The target is a PadR family transcriptional regulator from Eubacteriales.

Target sequence: MKFDKNMTSVGTSLLILHLLEKADMYGYQIISELAQRSNHVFEFQEGTLYPVLHSMQKDKYIESYSVKAENGRLRKYYKITDRGIRQLSSKKKEWRIFSSAMESMMGGTV

Starting minibinder sequence: MSLEEIERRLVRNADKLFESIGATKEEIEEVYRILREAGQLSEKVLLKFMEAFYEVMKDKMNPAHERMLNNMYMYVYSLLVEPMLN

Computed backbone of the complex, before any changes:
Amino acid sequence: MKFDKNMTSVGTSLLILHLLEKADMYGYQIISELAQRSNHVFEFQEGTLYPVLHSMQKDKYIESYSVKAENGRLRKYYKITDRGIRQLSSKKKEWRIFSSAMESMMGGTV
Amino acid sequence: MSLEEIERRLVRNADKLFESIGATKEEIEEVYRILREAGQLSEKVLLKFMEAFYEVMKDKMNPAHERMLNNMYMYVYSLLVEPMLN
Repeated sequence: MKFDKNMTSVGTSLLILHLLEKADMYGYQIISELAQRSNHVFEFQEGTLYPVLHSMQKDKYIESYSVKAENGRLRKYYKITDRGIRQLSSKKKEWRIFSSAMESMMGGTV
Repeated sequence: MSLEEIERRLVRNADKLFESIGATKEEIEEVYRILREAGQLSEKVLLKFMEAFYEVMKDKMNPAHERMLNNMYMYVYSLLVEPMLN
């Protein structure tokens, strides 16, 4: 069973957008940041992160660009777009409402 | 709210769910053994507990049971994500 596929996907993309609002990052940086900030609850691998990044790129929330490293190889960075910034702001509000609803549902009479 | 209070709420709801499913003592012990063996309490441990619940009980669960377990999972998930957005 995959627990609430839509909301876990929204939560993941929100976290990625939040990270990229702070700085452009390459894939492994994003993996590392998600793991550290979540106390290792979010342990993505390239194979699981790449489809998420691809979907966000398709929706134009992020873009990518390549930077030439010292060894001549290209490193692909991701950056948030203006559309992504607006999406982040809007979805933070929606996520807060969702979180409040979950708290109410689980809290019961206390 | 403390992580201990969150755990207490989850265990209360898990016990109701075990009863609704008709879980055996052996099944209940198997799921709770995972929580005891996880070490220090954390959101990760609570999420793993609910994954273990599903893995042990899935063959006896109906859609209403699955929805209840999903709500429990999303409760902890939302508590994890919210502070990461600040």

Nothing here is measured: every structure and every outcome is a computed prediction.

## Round 1

R9F/N71F/Y77T: predicted binding deteriorates sharply versus the starting design, our first incumbent. In the binder, Arg9 on helix 1 forms a salt bridge with target Glu103. On helix 4, Asn71 touches target Met105, while Tyr77 lies against target Thr8, Phe42 and Trp95 and hydrogen-bonds to Thr8's backbone. The variant cannot be placed reliably, and we cannot single out a culprit.

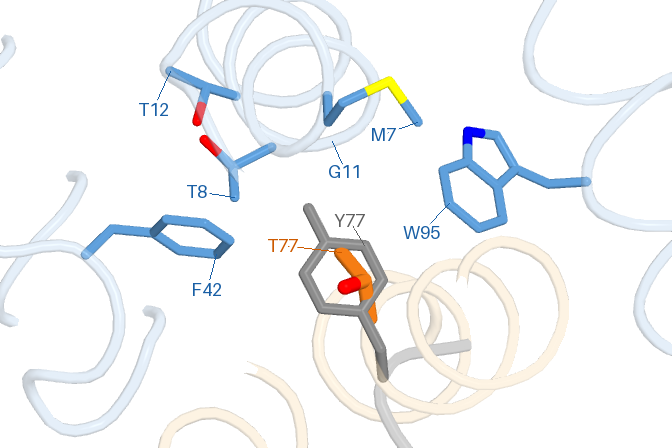
Y77T, with the old side chain gray, the new one orange, and target residues including Thr8, Phe42 and Trp95 blue. In every panel, a dashed line is a polar contact in that particular model; some don't hold up in repeat predictions, and the text doesn't count them.

## Round 2

The M1Q/K44L/L85S variant, modelled with the target, is seemingly a far weaker binder. The binder's Met1 only grazes target Glu103, and its Lys44, on helix 3, touches target Val41. Its Leu85, on helix 4, nestles among target Leu14, Leu15, His18 and Lys92. Small, polar serine probably cannot replace that packing, though the new arrangement is uncertain.

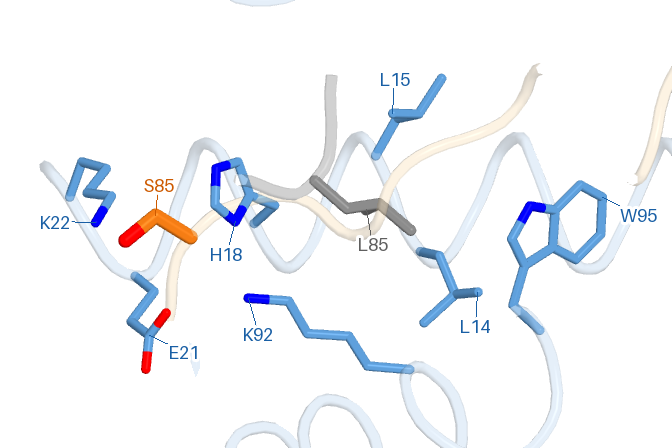
L85S, overlaid on the earlier pose, near target Leu14, Leu15, His18 and Lys92.

## Round 3

With K44L/Y54A/Y77T, binding is expected to fall far below the incumbent's. Besides altering target Val41's neighbour, we remove two binder rings: Tyr54 on helix 3, which meets target Met1, and the well-connected Tyr77. Lost aromatic packing may be why no dependable complex emerges.

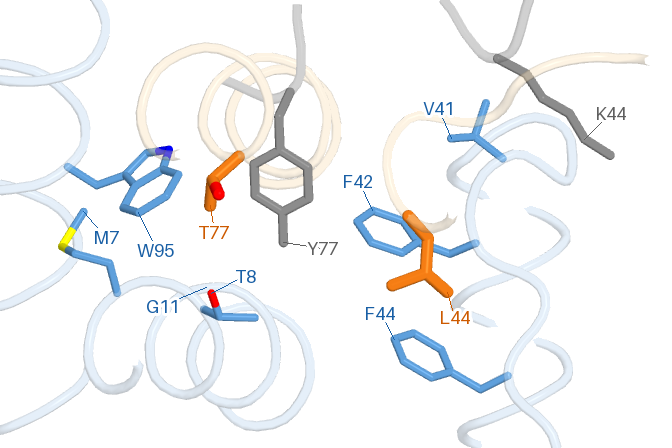
Y77T and K44L, with target Thr8, Val41, Phe42 and Trp95.

## Round 4

L47R/E66D/L80K appears to impair predicted binding severely. Binder Leu80, on helix 4, rests on target Val41 and Phe42, and binder Leu47, on helix 3, brushes that valine. Charges plausibly suit this greasy patch poorly. But we also shorten binder Glu66, beside target Met1, and the variant's placement is unresolved.

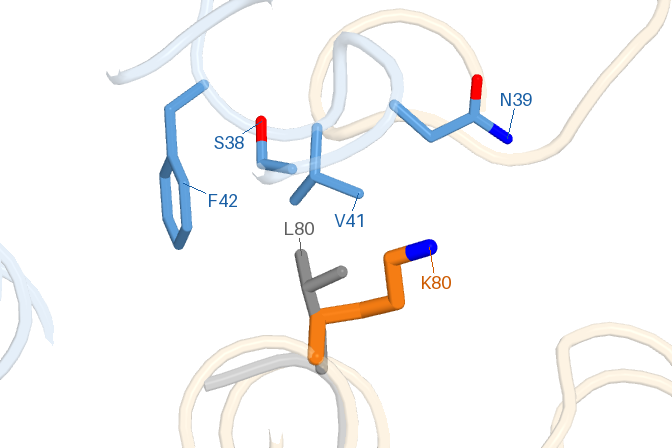
L80K beside target Ser38, Val41 and Phe42.

## Round 5

The K16R/Y75F variant looks, in the prediction, like a better binder than the incumbent. On helix 4, Phe75 keeps tyrosine's packing against target Met102, Glu103 and Met106 but gives up the hydrogen bond to Glu103. Position 16, on helix 1, makes no lasting contact either way. Elsewhere, binder Met1 settles on target Glu103, and binder Asn86 gains a backbone hydrogen bond to target His18. The local contacts don't explain the gain. We carry both mutations forward.

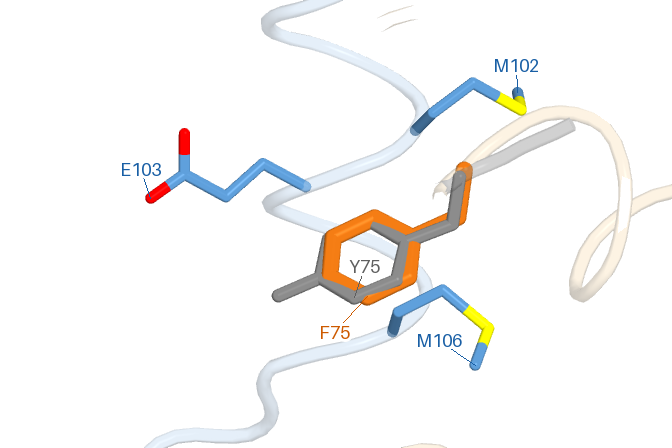
Y75F against target Met102, Glu103 and Met106.

## Round 6

Now the binder receives E66R/F75Y/E82M, and the predicted outcome is a decline. All three sit on helix 4. Arg66 scarcely reaches target Met1, where glutamate rested, and binder Tyr54 loses its hydrogen bond to that methionine's backbone. Tyr75 regains its bond to target Glu103. Met82 trades a salt bridge with target Arg96 for packing across Trp95 and Arg96. This round alone cannot separate these effects.

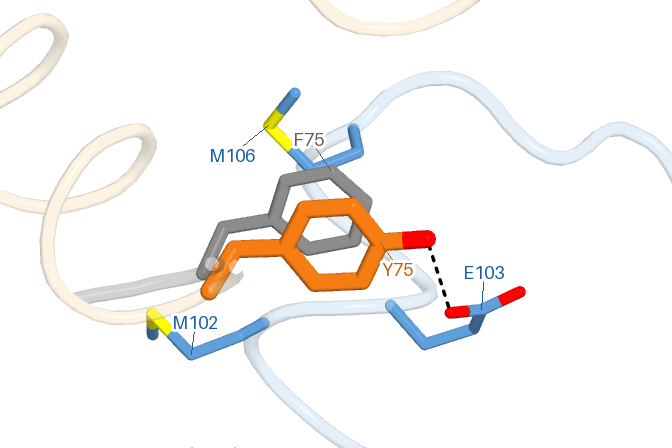
F75Y with target Met102, Glu103 and Met106.

## Round 7

N13M/E51V/L80K: computed binding drops steeply versus the incumbent. Binder Asn13, on helix 1, touches target Met106, and binder Glu51, on helix 3, skims target Phe3. As in round 4, lysine replaces Leu80 and no trustworthy pose results. That makes the charge a suspect, though it never comes alone.

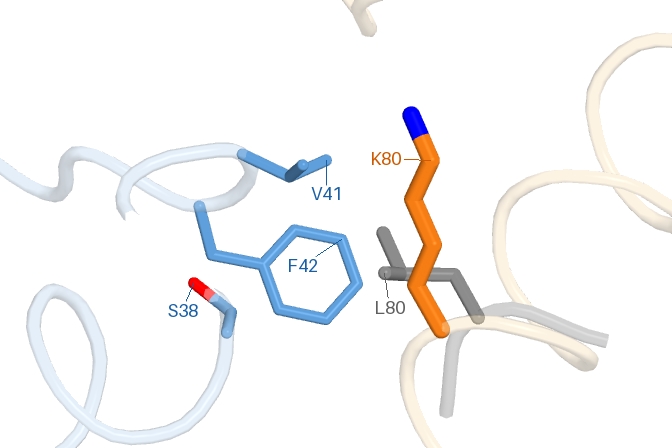
L80K near target Ser38, Val41 and Phe42.

## Round 8

Modelled in the complex, R12E/N70Q is seemingly a weaker binder. Arg12, on the binder's helix 1, donates a hydrogen bond to target Gly107's backbone; glutamate cannot, and loses contact. On helix 4, Asn70 touches target Met1 and bonds to target Asp4's backbone, whereas the longer glutamine lies against target Phe3 instead.

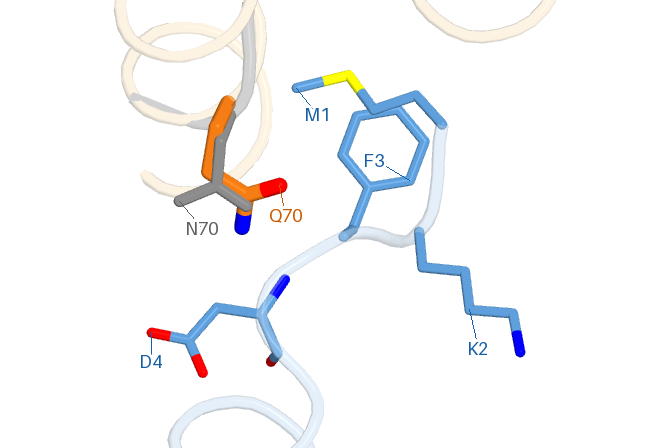
N70Q beside target Met1, Phe3 and Asp4.

## Round 9

Once we introduce N70Q/M84F, binding is expected to decrease greatly. Binder Gln70 again shifts to target Phe3. Near the end of helix 4, Phe84 keeps methionine's contacts with target Leu15 and Arg37, leaves Ser38 and Phe42, and adds packing against His18, Leu19 and Leu34. Its binder neighbours Leu85 and Asn86 lose backbone hydrogen bonds. Either mutation could be responsible.

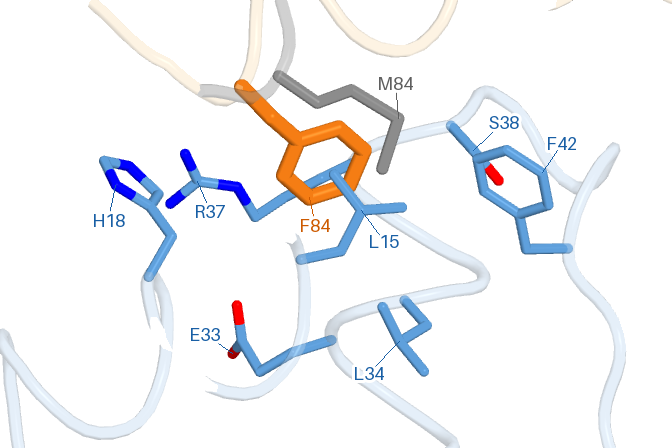
M84F among target Leu15, His18, Leu34 and Arg37.

## Round 10

Y54E/F75E/V81S appears to weaken modelled binding drastically. Binder Val81, on helix 4, sits among target Leu15, Phe42 and Trp95, while binder Tyr54 and Phe75 cover target methionines. Charged or polar replacements presumably prefer water to these surfaces, and the variant finds no convincing position.

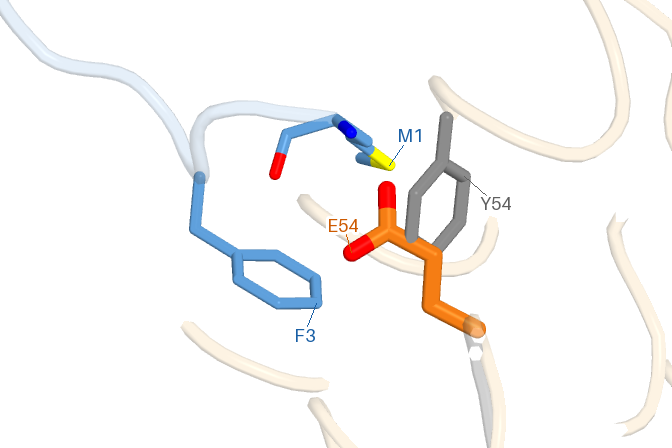
Y54E, superimposed on the earlier pose, with target Met1 and Phe3.

## Round 11

The R12K/Y77T variant looks like a worse predicted binder than the incumbent. Binder Lys12 touches target Val110 instead of bonding to Gly107. Binder Thr77 hardly reaches target Thr8, Phe42 and Trp95, and tyrosine's hydrogen bond is gone. Threonine seems too short here, which also fits rounds 1 and 3.

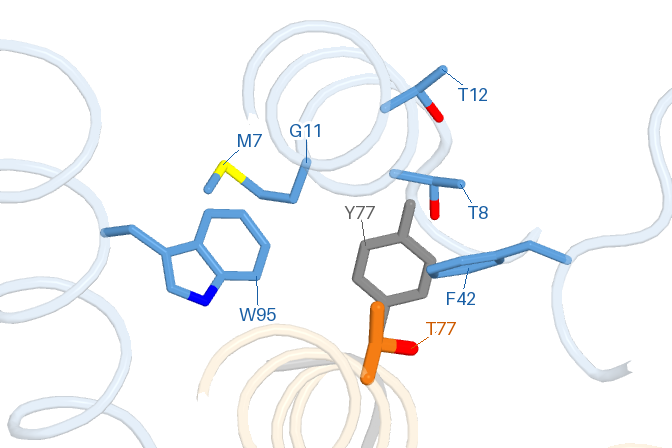
Y77T with target Thr8, Phe42 and Trp95.

## Round 12

The next change is F75Y/E82M/M84F, and the predicted outcome is a large improvement. Binder Tyr75 restores the hydrogen bond to target Glu103. Binder Met82 gives up glutamate's salt bridge and lies across target Trp95 and Arg96. Binder Phe84 leaves target Phe42 but spreads over Leu15, His18, Leu19, Leu34, Arg37 and Ser38. Farther away, binder Leu3 meets target Val41, and binder Arg16 and Gln40 bond to the backbones of target Met106 and Asn39, respectively.

Broader hydrophobic packing is a plausible reason. Notice that each mutation has appeared in a losing variant, alongside E66R or N70Q, so suspicion shifts to those two. We carry the trio forward as our incumbent.

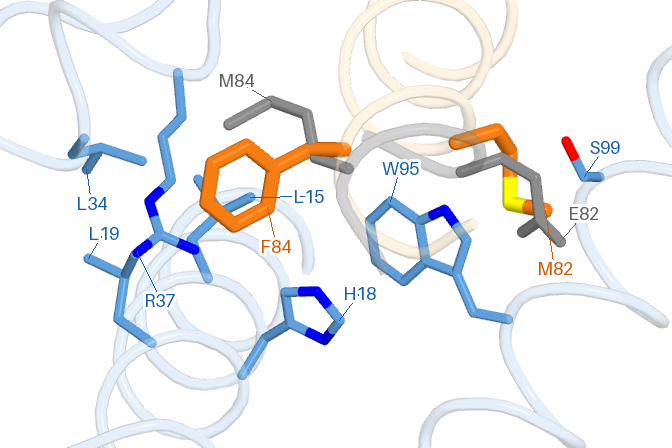
M84F and E82M, with target Leu15, His18, Leu19, Leu34 and Trp95.

## Round 13

E66R/N70Q: predicted binding deteriorates heavily versus the new incumbent. Binder Glu66 and Asn70 both rest against target Met1, and with longer replacements the complex is no longer well defined. This supports our suspicion of the pair without dividing the blame.

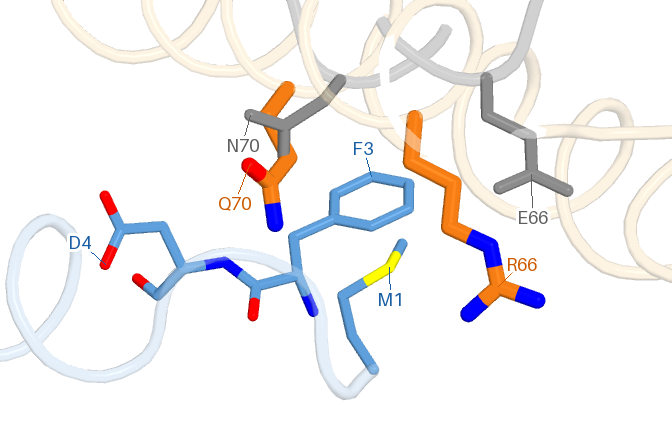
N70Q and E66R near target Met1, Phe3 and Asp4.

## Round 14

The R12E/N70Q variant, modelled on this incumbent, is seemingly a much weaker binder. Again binder position 12 releases target Gly107, and position 70 moves from target Met1 to Phe3. Helix 1 also loses the contacts made by Leu3, Arg9 and Arg16. This incumbent already lacks Asn70's bond to target Asp4, so losing it cannot be the explanation.

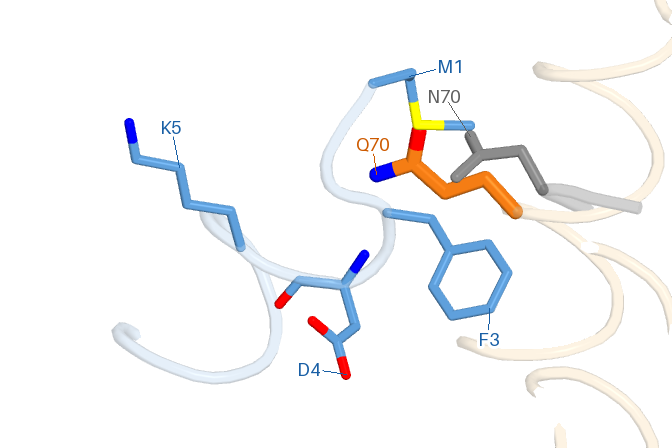
N70Q with target Met1, Phe3, Asp4 and Lys5.

## Round 15

With R12E/E66R/N70Q, binding is expected to decrease sharply. We replace the binder's link to target Gly107 and two of its residues beside target Met1. Disturbing contacts at both ends of the target chain may be why no credible pose remains.

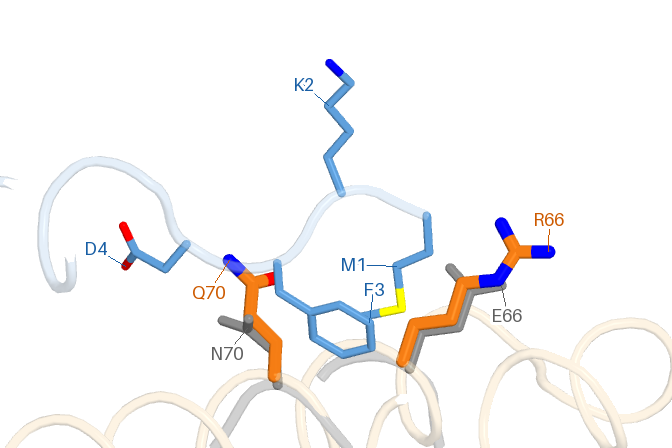
N70Q and E66R, laid over the earlier pose, beside target Met1, Phe3 and Asp4.

## Round 16

R12E/M82E appears to impair computed binding badly. Binder Glu12 again lets go of target Gly107. Binder Glu82 merely grazes target Trp95, without methionine's packing or the earlier salt bridge to Arg96. Binder Leu3, Arg16 and Gln40 lose their recent gains too. Restoring a residue need not restore its contacts.

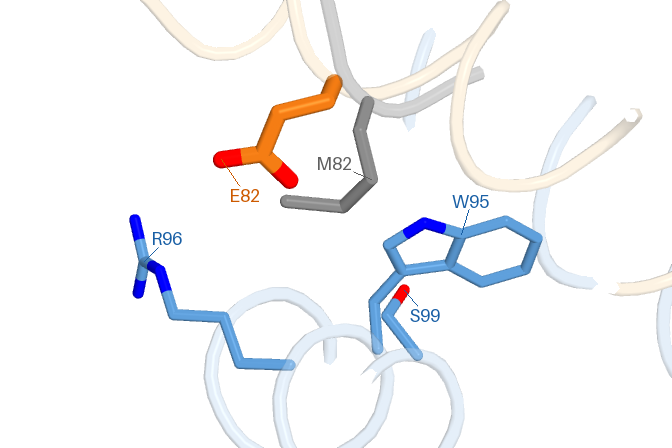
M82E beside target Trp95, Arg96 and Ser99.

## Round 17

The K58G/N71A/M82A variant looks, as modelled, like a worse binder than the incumbent. Binder position 58, on helix 3, has no stable contact either way, though glycine may loosen the helix. Binder Ala71 still touches target Met106, but Ala82 no longer reaches target Trp95 or Arg96. Binder Tyr54 and Glu66 also leave target Met1, so several causes are possible.

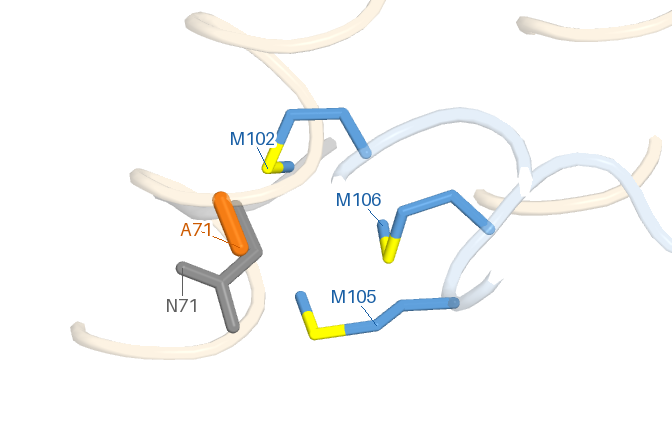
N71A near target Met102, Met105 and Met106.

## What this target wants

The best design comes from round 12 and is predicted to bind far better than the start, with a confidently modelled interface. Its net mutations are K16R/E82M/M84F, since position 75 returns to tyrosine.

Final sequence: MSLEEIERRLVRNADRLFESIGATKEEIEEVYRILREAGQLSEKVLLKFMEAFYEVMKDKMNPAHERMLNNMYMYVYSLLVMPFLN

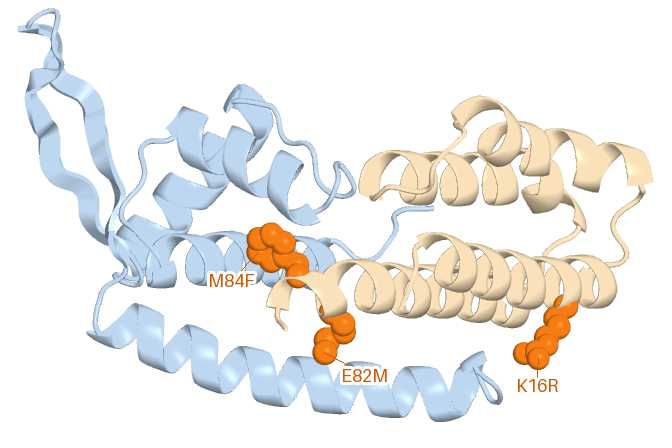
The final complex, with the target pale blue, the binder pale orange, and side chains that differ from the start as orange spheres.

The predictions favor a largely hydrophobic face on the binder's helix 4. That means a ring at 75 against target Met102 and Met106, and tyrosine at 77 reaching target Thr8, Phe42 and Trp95. It means nonpolar side chains at 80, 81 and 85. And it means methionine at 82 across target Trp95 and Arg96, with phenylalanine at 84 among target Leu15, Leu19 and Leu34, a pairing seen only together with Tyr75.

Around that core, they favor helix 1 arginines at 9, 12 and 16, which engage target Glu103 and the nearby backbone, and keeping binder Tyr54, Glu66 and Asn70 beside target Met1.

They disfavor charge at 80, small side chains at 77, 81, 82 or 85, glutamate at 12, and E66R or N70Q. Every round changes several residues, so each single-position preference remains an inference.